Client: The target is a protein annotated as trigger factor from Pseudomonadota, possibly a single domain. Its sequence is: MNAQHPVPPARKLADFEGHWSLTRDIVHENGPPAFFEGEAHWTPQGDNLAYLEAGLLTVKGLAPIQGERRYLWGPDLTVYFEDGRVFHHVPARGGPVSHWCDPDQYDGRYDFTHWPSFEVEWQVSGPRKAYRMTSTYRRV

The starting nanobody is: QVQLQESGGGLVQPGGSLRLSCAASGDVSSILLKGWYRQSPGKQRELVATINRGGKPEHVYSVKGRFTISRENAKNAWYLQMNSLKPEDTGVYYCHAIDHRFEFSWGQGTQVTVSS

Backbone model:
């Protein structure tokens, strides 16, 4: 059905720059549901964008937890942890990604079809964890 | 990645005490919240107690005054002191952690049985 489904535009690093609202639903196989609400920021750092998300994690039965995550995004859409290790490469048109973090497998998907809103989904599976995260980004 | 392992479960009479230990390894500096859950037969896993990065403990009402969560940062460990145990405290106890990526980590569980 290729003629009826145009290929999404390729995203470039600059497309992410700025401020975004972020929600994340977390569904555990053997644990409580969790929800994150906050903001995400991609800000210039040399030729890269520094990624920061910050907000509140709500877990059933727990007081809200303030937290943040930081990554570095390069011009080729490679995402790095703060220590410089590669996390994954974002497919410019969306689609699947993966990351092996022994003993856990992280299988993800970027969905840019509703740009400037976009979704990132991760399915995490390992000997002692099984959960799905769905993150929704919207420009603010 | 954080790996967790519990120890210290066992069989005890009502009114007795047990101390559970959780040892963490891997990327332990990333942990935002440390805690204990339990699962009684036929029930879902439920929260028992947490301790945050600043050392503030919280306990669910049913164990308050009887159980105490504590930590030992130098050993990457946290503990659950369980006093005045009741048969309804019987279950599998799991240590857990939430890291800075909001990922949950669980141990394999340790059985606690309170019966005469």

What is the site like?

Consultant: It spans strands and loops, with nonpolar target residues F36, L57 and I65, basic R69 and K129, and a loop around P32. The binder approaches mainly through its CDR3 loop. Every structure and verdict here is a prediction, untested by experiment. Each design is compared with the best so far, the reference.

Client: How do I98->W and F102->P fare together?

Consultant: They come out far behind in the prediction. Binder I98 originally touches target L57, and F102 rests against target F36, L57 and G67. The mutant cannot be placed reliably, so neither mutation can be singled out.

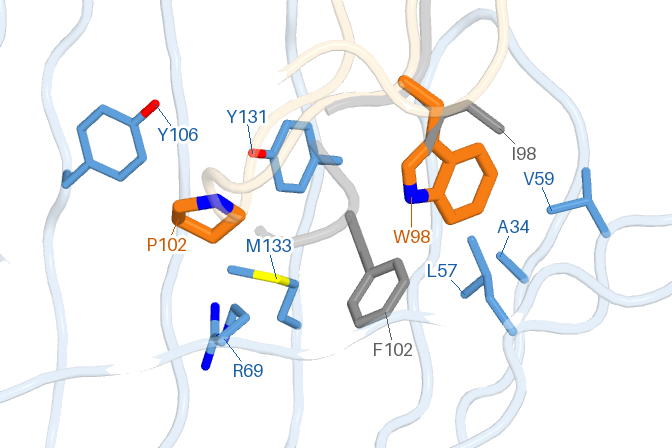
I98->W and F102->P are overlaid on the earlier pose near target L57, V59 and R69, with old side chains gray, new ones orange and target residues blue. Throughout, dashed lines are the polar contacts of just the one model drawn; the discussion ignores those that don't recur across predictions.

Client: What about H100->R with F104->Y?

Consultant: This design outperforms the start in silico and becomes the reference. Binder H100 only grazes target E68 and R69, whereas arginine forms a salt bridge with target E82. At 104, tyrosine keeps target H28 and P32, trades A34 and V59 for G31, and hydrogen-bonds to the P32 backbone. Either new polar link could contribute.

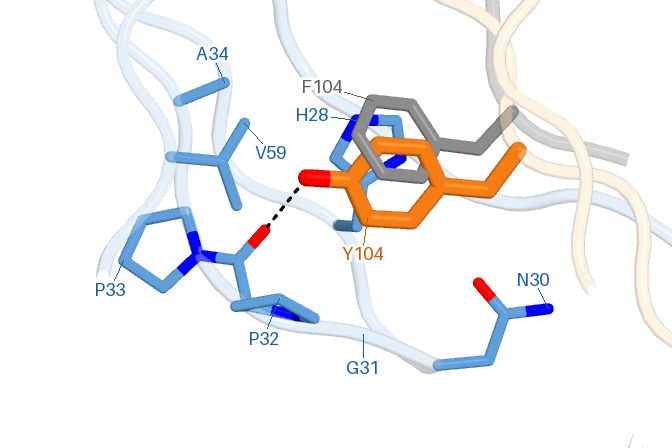
F104->Y is shown beside target H28, G31 and P32.

Client: And R100->W?

Consultant: It underperforms in silico. Tryptophan lies against target R69 and Y71 but gives up the salt bridge to E82, apparently a poor trade. Binder F102 also shifts its contacts.

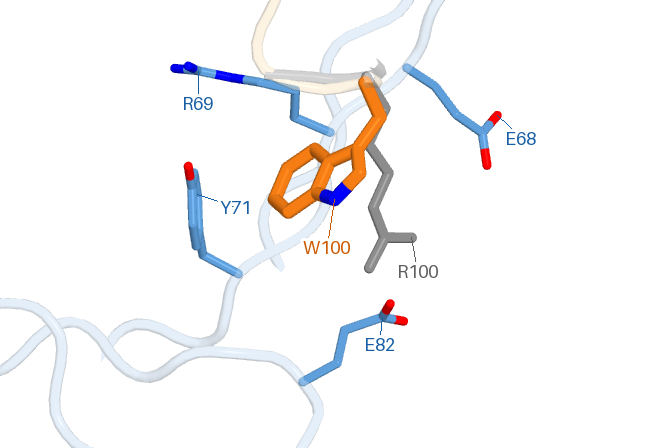
R100->W appears with target R69, Y71 and E82.

Client: What does Y104->A do?

Consultant: The prediction puts it far behind, with no dependable pose. A methyl group probably cannot replace the ring's contact with target H28, G31 and P32, or its hydrogen bond.

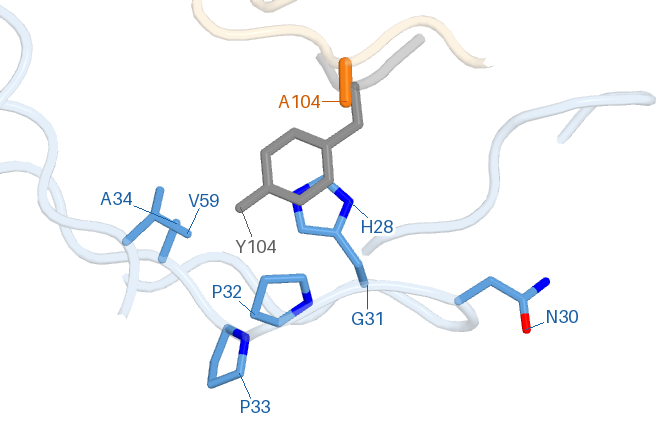
Y104->A is drawn near target H28 and P32.

Client: And Y104->R?

Consultant: That underperforms heavily in silico. Its placement is uncertain, so I can only infer that a flexible, charged chain suits target H28 and P32 less well than tyrosine does.

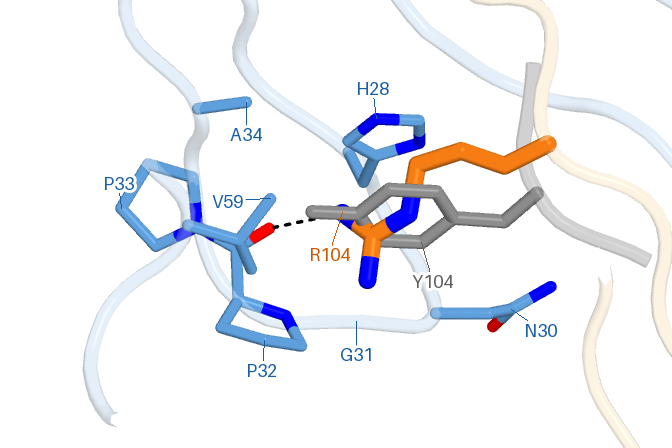
Target H28, G31 and P32 accompany Y104->R.

Client: How about L32->Y in CDR1 with I98->F?

Consultant: The pair comes out far behind in the prediction. Binder residue 32 leaves target I65 for L57, G67 and a hydrogen bond to the E68 backbone. Binder 98 goes from glancing contacts to resting on target L57 and V59. These added contacts do not explain the drop.

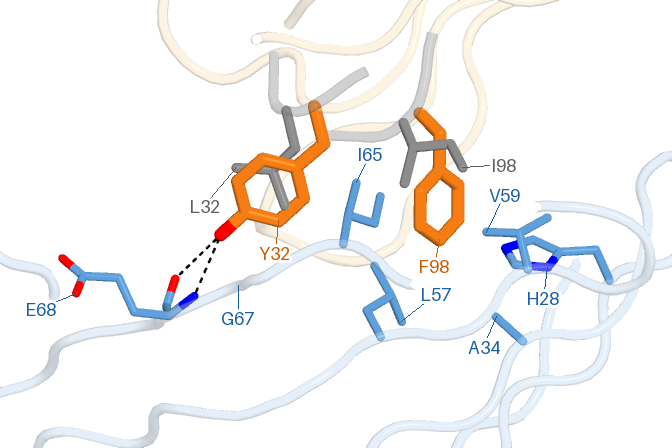
L32->Y and I98->F are shown among target L57, V59, I65 and E68.

Client: What happens with Y104->L?

Consultant: In silico, it underperforms by a wide margin. Leucine keeps target H28 but loses G31, P32 and the hydrogen bond, while binder F102 loses its backbone bond to target H28. Nonpolar bulk alone seems insufficient here.

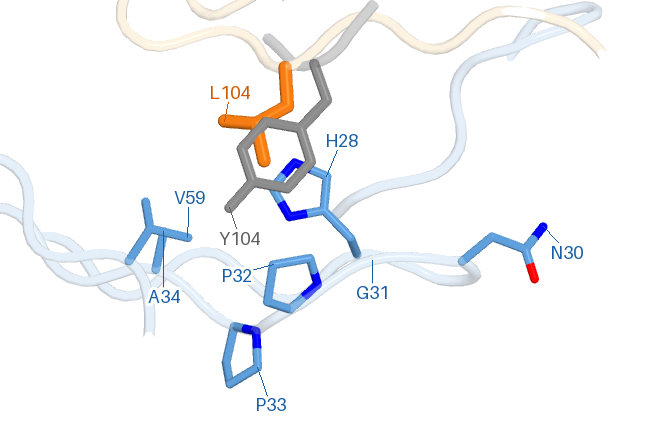
Y104->L appears beside target H28, P32 and V59.

Client: And E103->Q with Y104->F?

Consultant: They land far behind in the prediction. Binder E103 forms a salt bridge with target K129 and hydrogen bonds to target Y106 and Y131; neutral glutamine hardly reaches them. Phenylalanine touches target H28, L57 and V59 but has no hydroxyl for the P32 backbone. Both losses may matter.

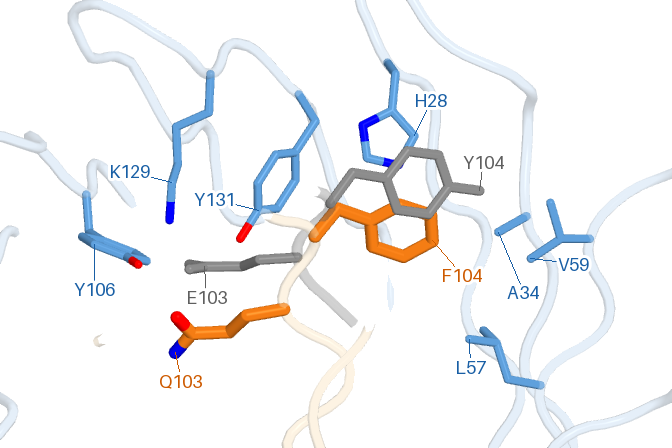
E103->Q and Y104->F are drawn with target H28, V59, K129 and Y131.

Client: What about Y104->T?

Consultant: It underperforms severely in silico and yields no trustworthy pose. Threonine has a hydroxyl, but is presumably too short to span target H28 and P32 as tyrosine does.

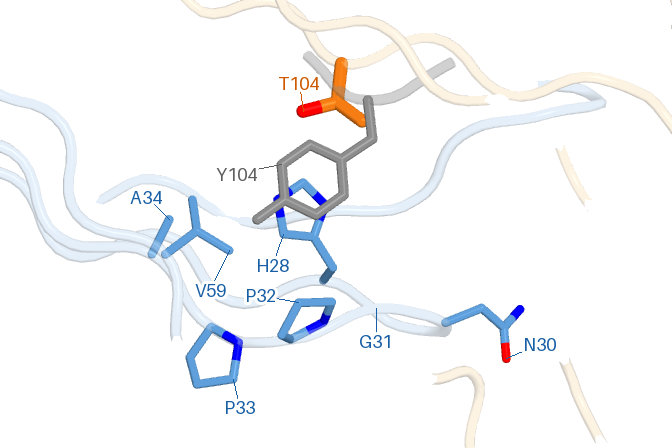
Y104->T is pictured near target H28, G31 and P32.

Client: How does F102->L fare?

Consultant: It comes out far ahead in the prediction, joining R100 and Y104 in the reference. Leucine keeps target F36 and L57, exchanges R24, I26 and M133 for I65 and G67, and drops the backbone bond to H28. Binder I98 also gains target I65, though binder E103 loses its bond to target Y106. The smaller side chain may seat the loop better along the target strand.

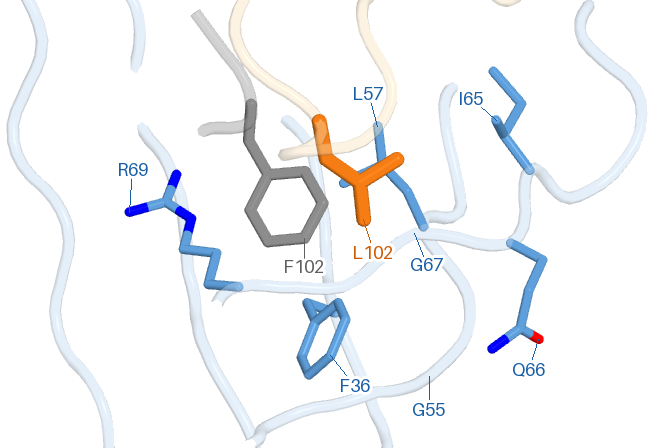
F102->L is shown among target F36, L57, I65 and G67.

Client: And R101->Y?

Consultant: This one falls behind in the prediction. Both residues lean on target R69 and hydrogen-bond to it through their backbone. Tyrosine removes a close pairing of positive charges, but also arginine's hydrogen bond to target Y71, which may be worth more.

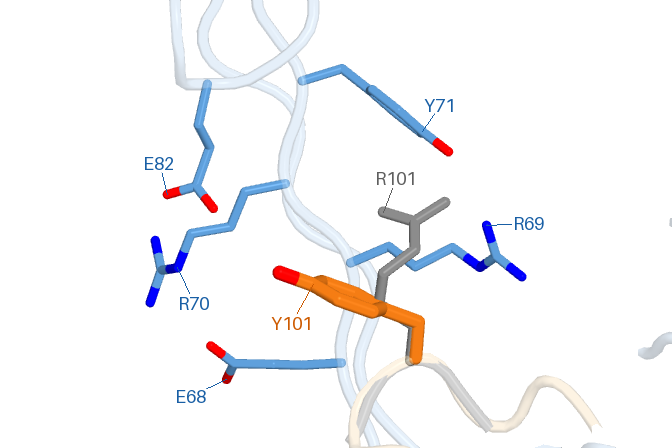
R101->Y appears with target R69 and Y71.

Client: What does L102->N do?

Consultant: It outperforms the reference in silico and is carried forward. Asparagine retains target L57, gives up F36, I65 and G67, and hydrogen-bonds to the Q66 backbone. Binder Y104 also regains its bond to target P32. An amide pairing with the strand's backbone plausibly repays the lost nonpolar contact.

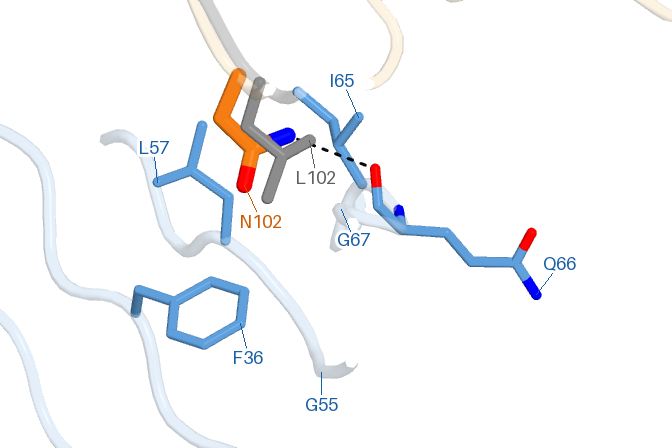
L102->N is drawn beside target F36, L57 and Q66.

Client: And N102->S?

Consultant: Serine comes out far behind in the prediction. It still touches target L57 but loses the Q66 bond, suggesting that a polar group here needs enough reach.

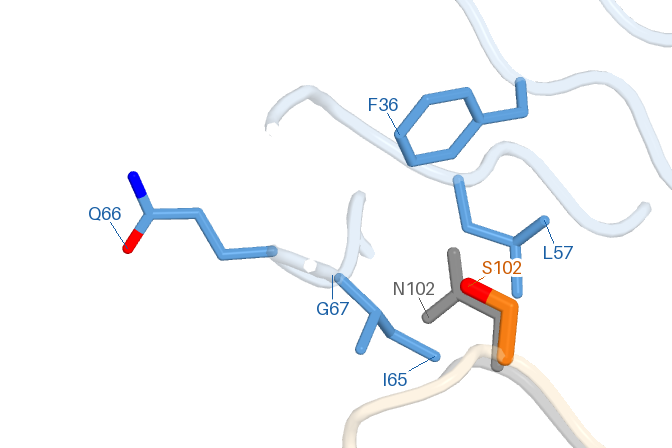
Target L57, I65 and Q66 are shown around N102->S.

Client: How about L33->I with E103->N?

Consultant: The pair underperforms in silico. In binder CDR1, residue 33 keeps target I65 but loses L62. The reference's E103 forms salt bridges with target R69 and K129 and bonds to Y131; asparagine manages only a hydrogen bond to R69. Lost charge is a plausible cause, though it is not isolated.

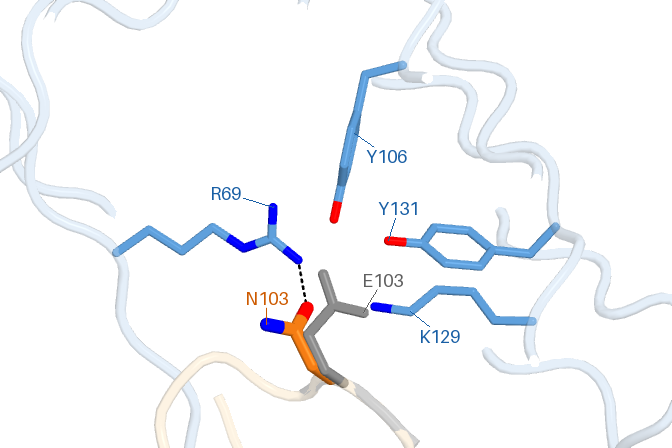
E103->N appears near target R69, K129 and Y131.

Client: And E103->N with Y104->Q?

Consultant: That design comes out behind in the prediction. Asparagine again loses the salt bridges, while glutamine hydrogen-bonds to target H28 but releases G31 and P32. Binder W106 also loses its bond to the target N30 backbone. The mutations' shares cannot be separated.

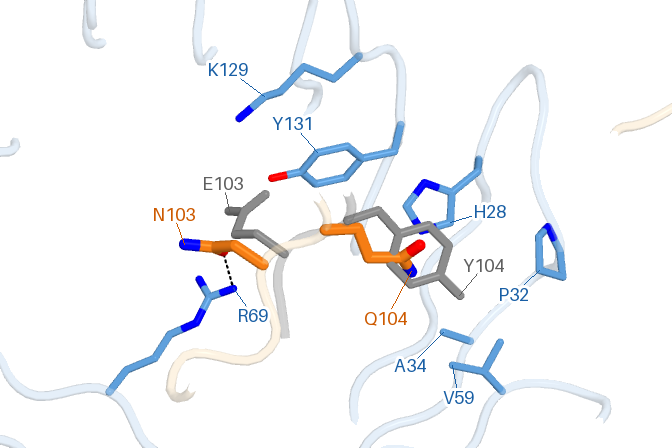
E103->N and Y104->Q are pictured with target H28, P32, R69 and K129.

Client: Which design is best overall?

Consultant: The one carrying H100->R, F102->N and F104->Y. It comes out far ahead of the start in the prediction, with a confidently modelled interface. Its sequence is: QVQLQESGGGLVQPGGSLRLSCAASGDVSSILLKGWYRQSPGKQRELVATINRGGKPEHVYSVKGRFTISRENAKNAWYLQMNSLKPEDTGVYYCHAIDRRNEYSWGQGTQVTVSS

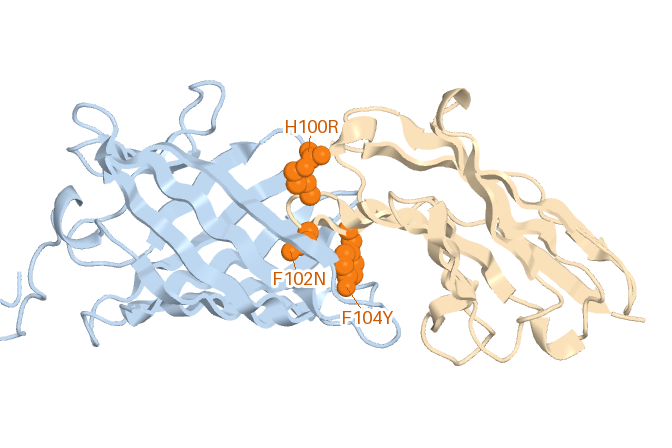
The final complex shows the target in pale blue, the binder in pale orange and side chains that differ from the start as orange spheres.

Client: What does this target want from a binder?

Consultant: The predictions favor an interface carried by binder positions 100 to 104. Arginine at 100 lies along target E68, backbone bonded to backbone, though its gain over histidine is never isolated. Arginine at 101 reaches target Y71. At 102, asparagine bonding to the target Q66 backbone does best, followed by leucine. Glutamate at 103 complements target R69 and K129, and tyrosine at 104 offers a ring and a hydroxyl to target H28 and P32. Around them, binder L32, L33 and I98 cover target I65, while framework Y37 and W106 meet target P32.

The predictions disfavor tryptophan at 100, tyrosine at 101, serine at 102, and small, aliphatic or positively charged replacements at 104. Neutralizing 103 or adding aromatic bulk at 32 or 98 also looks unfavorable, although that evidence comes only from paired mutations.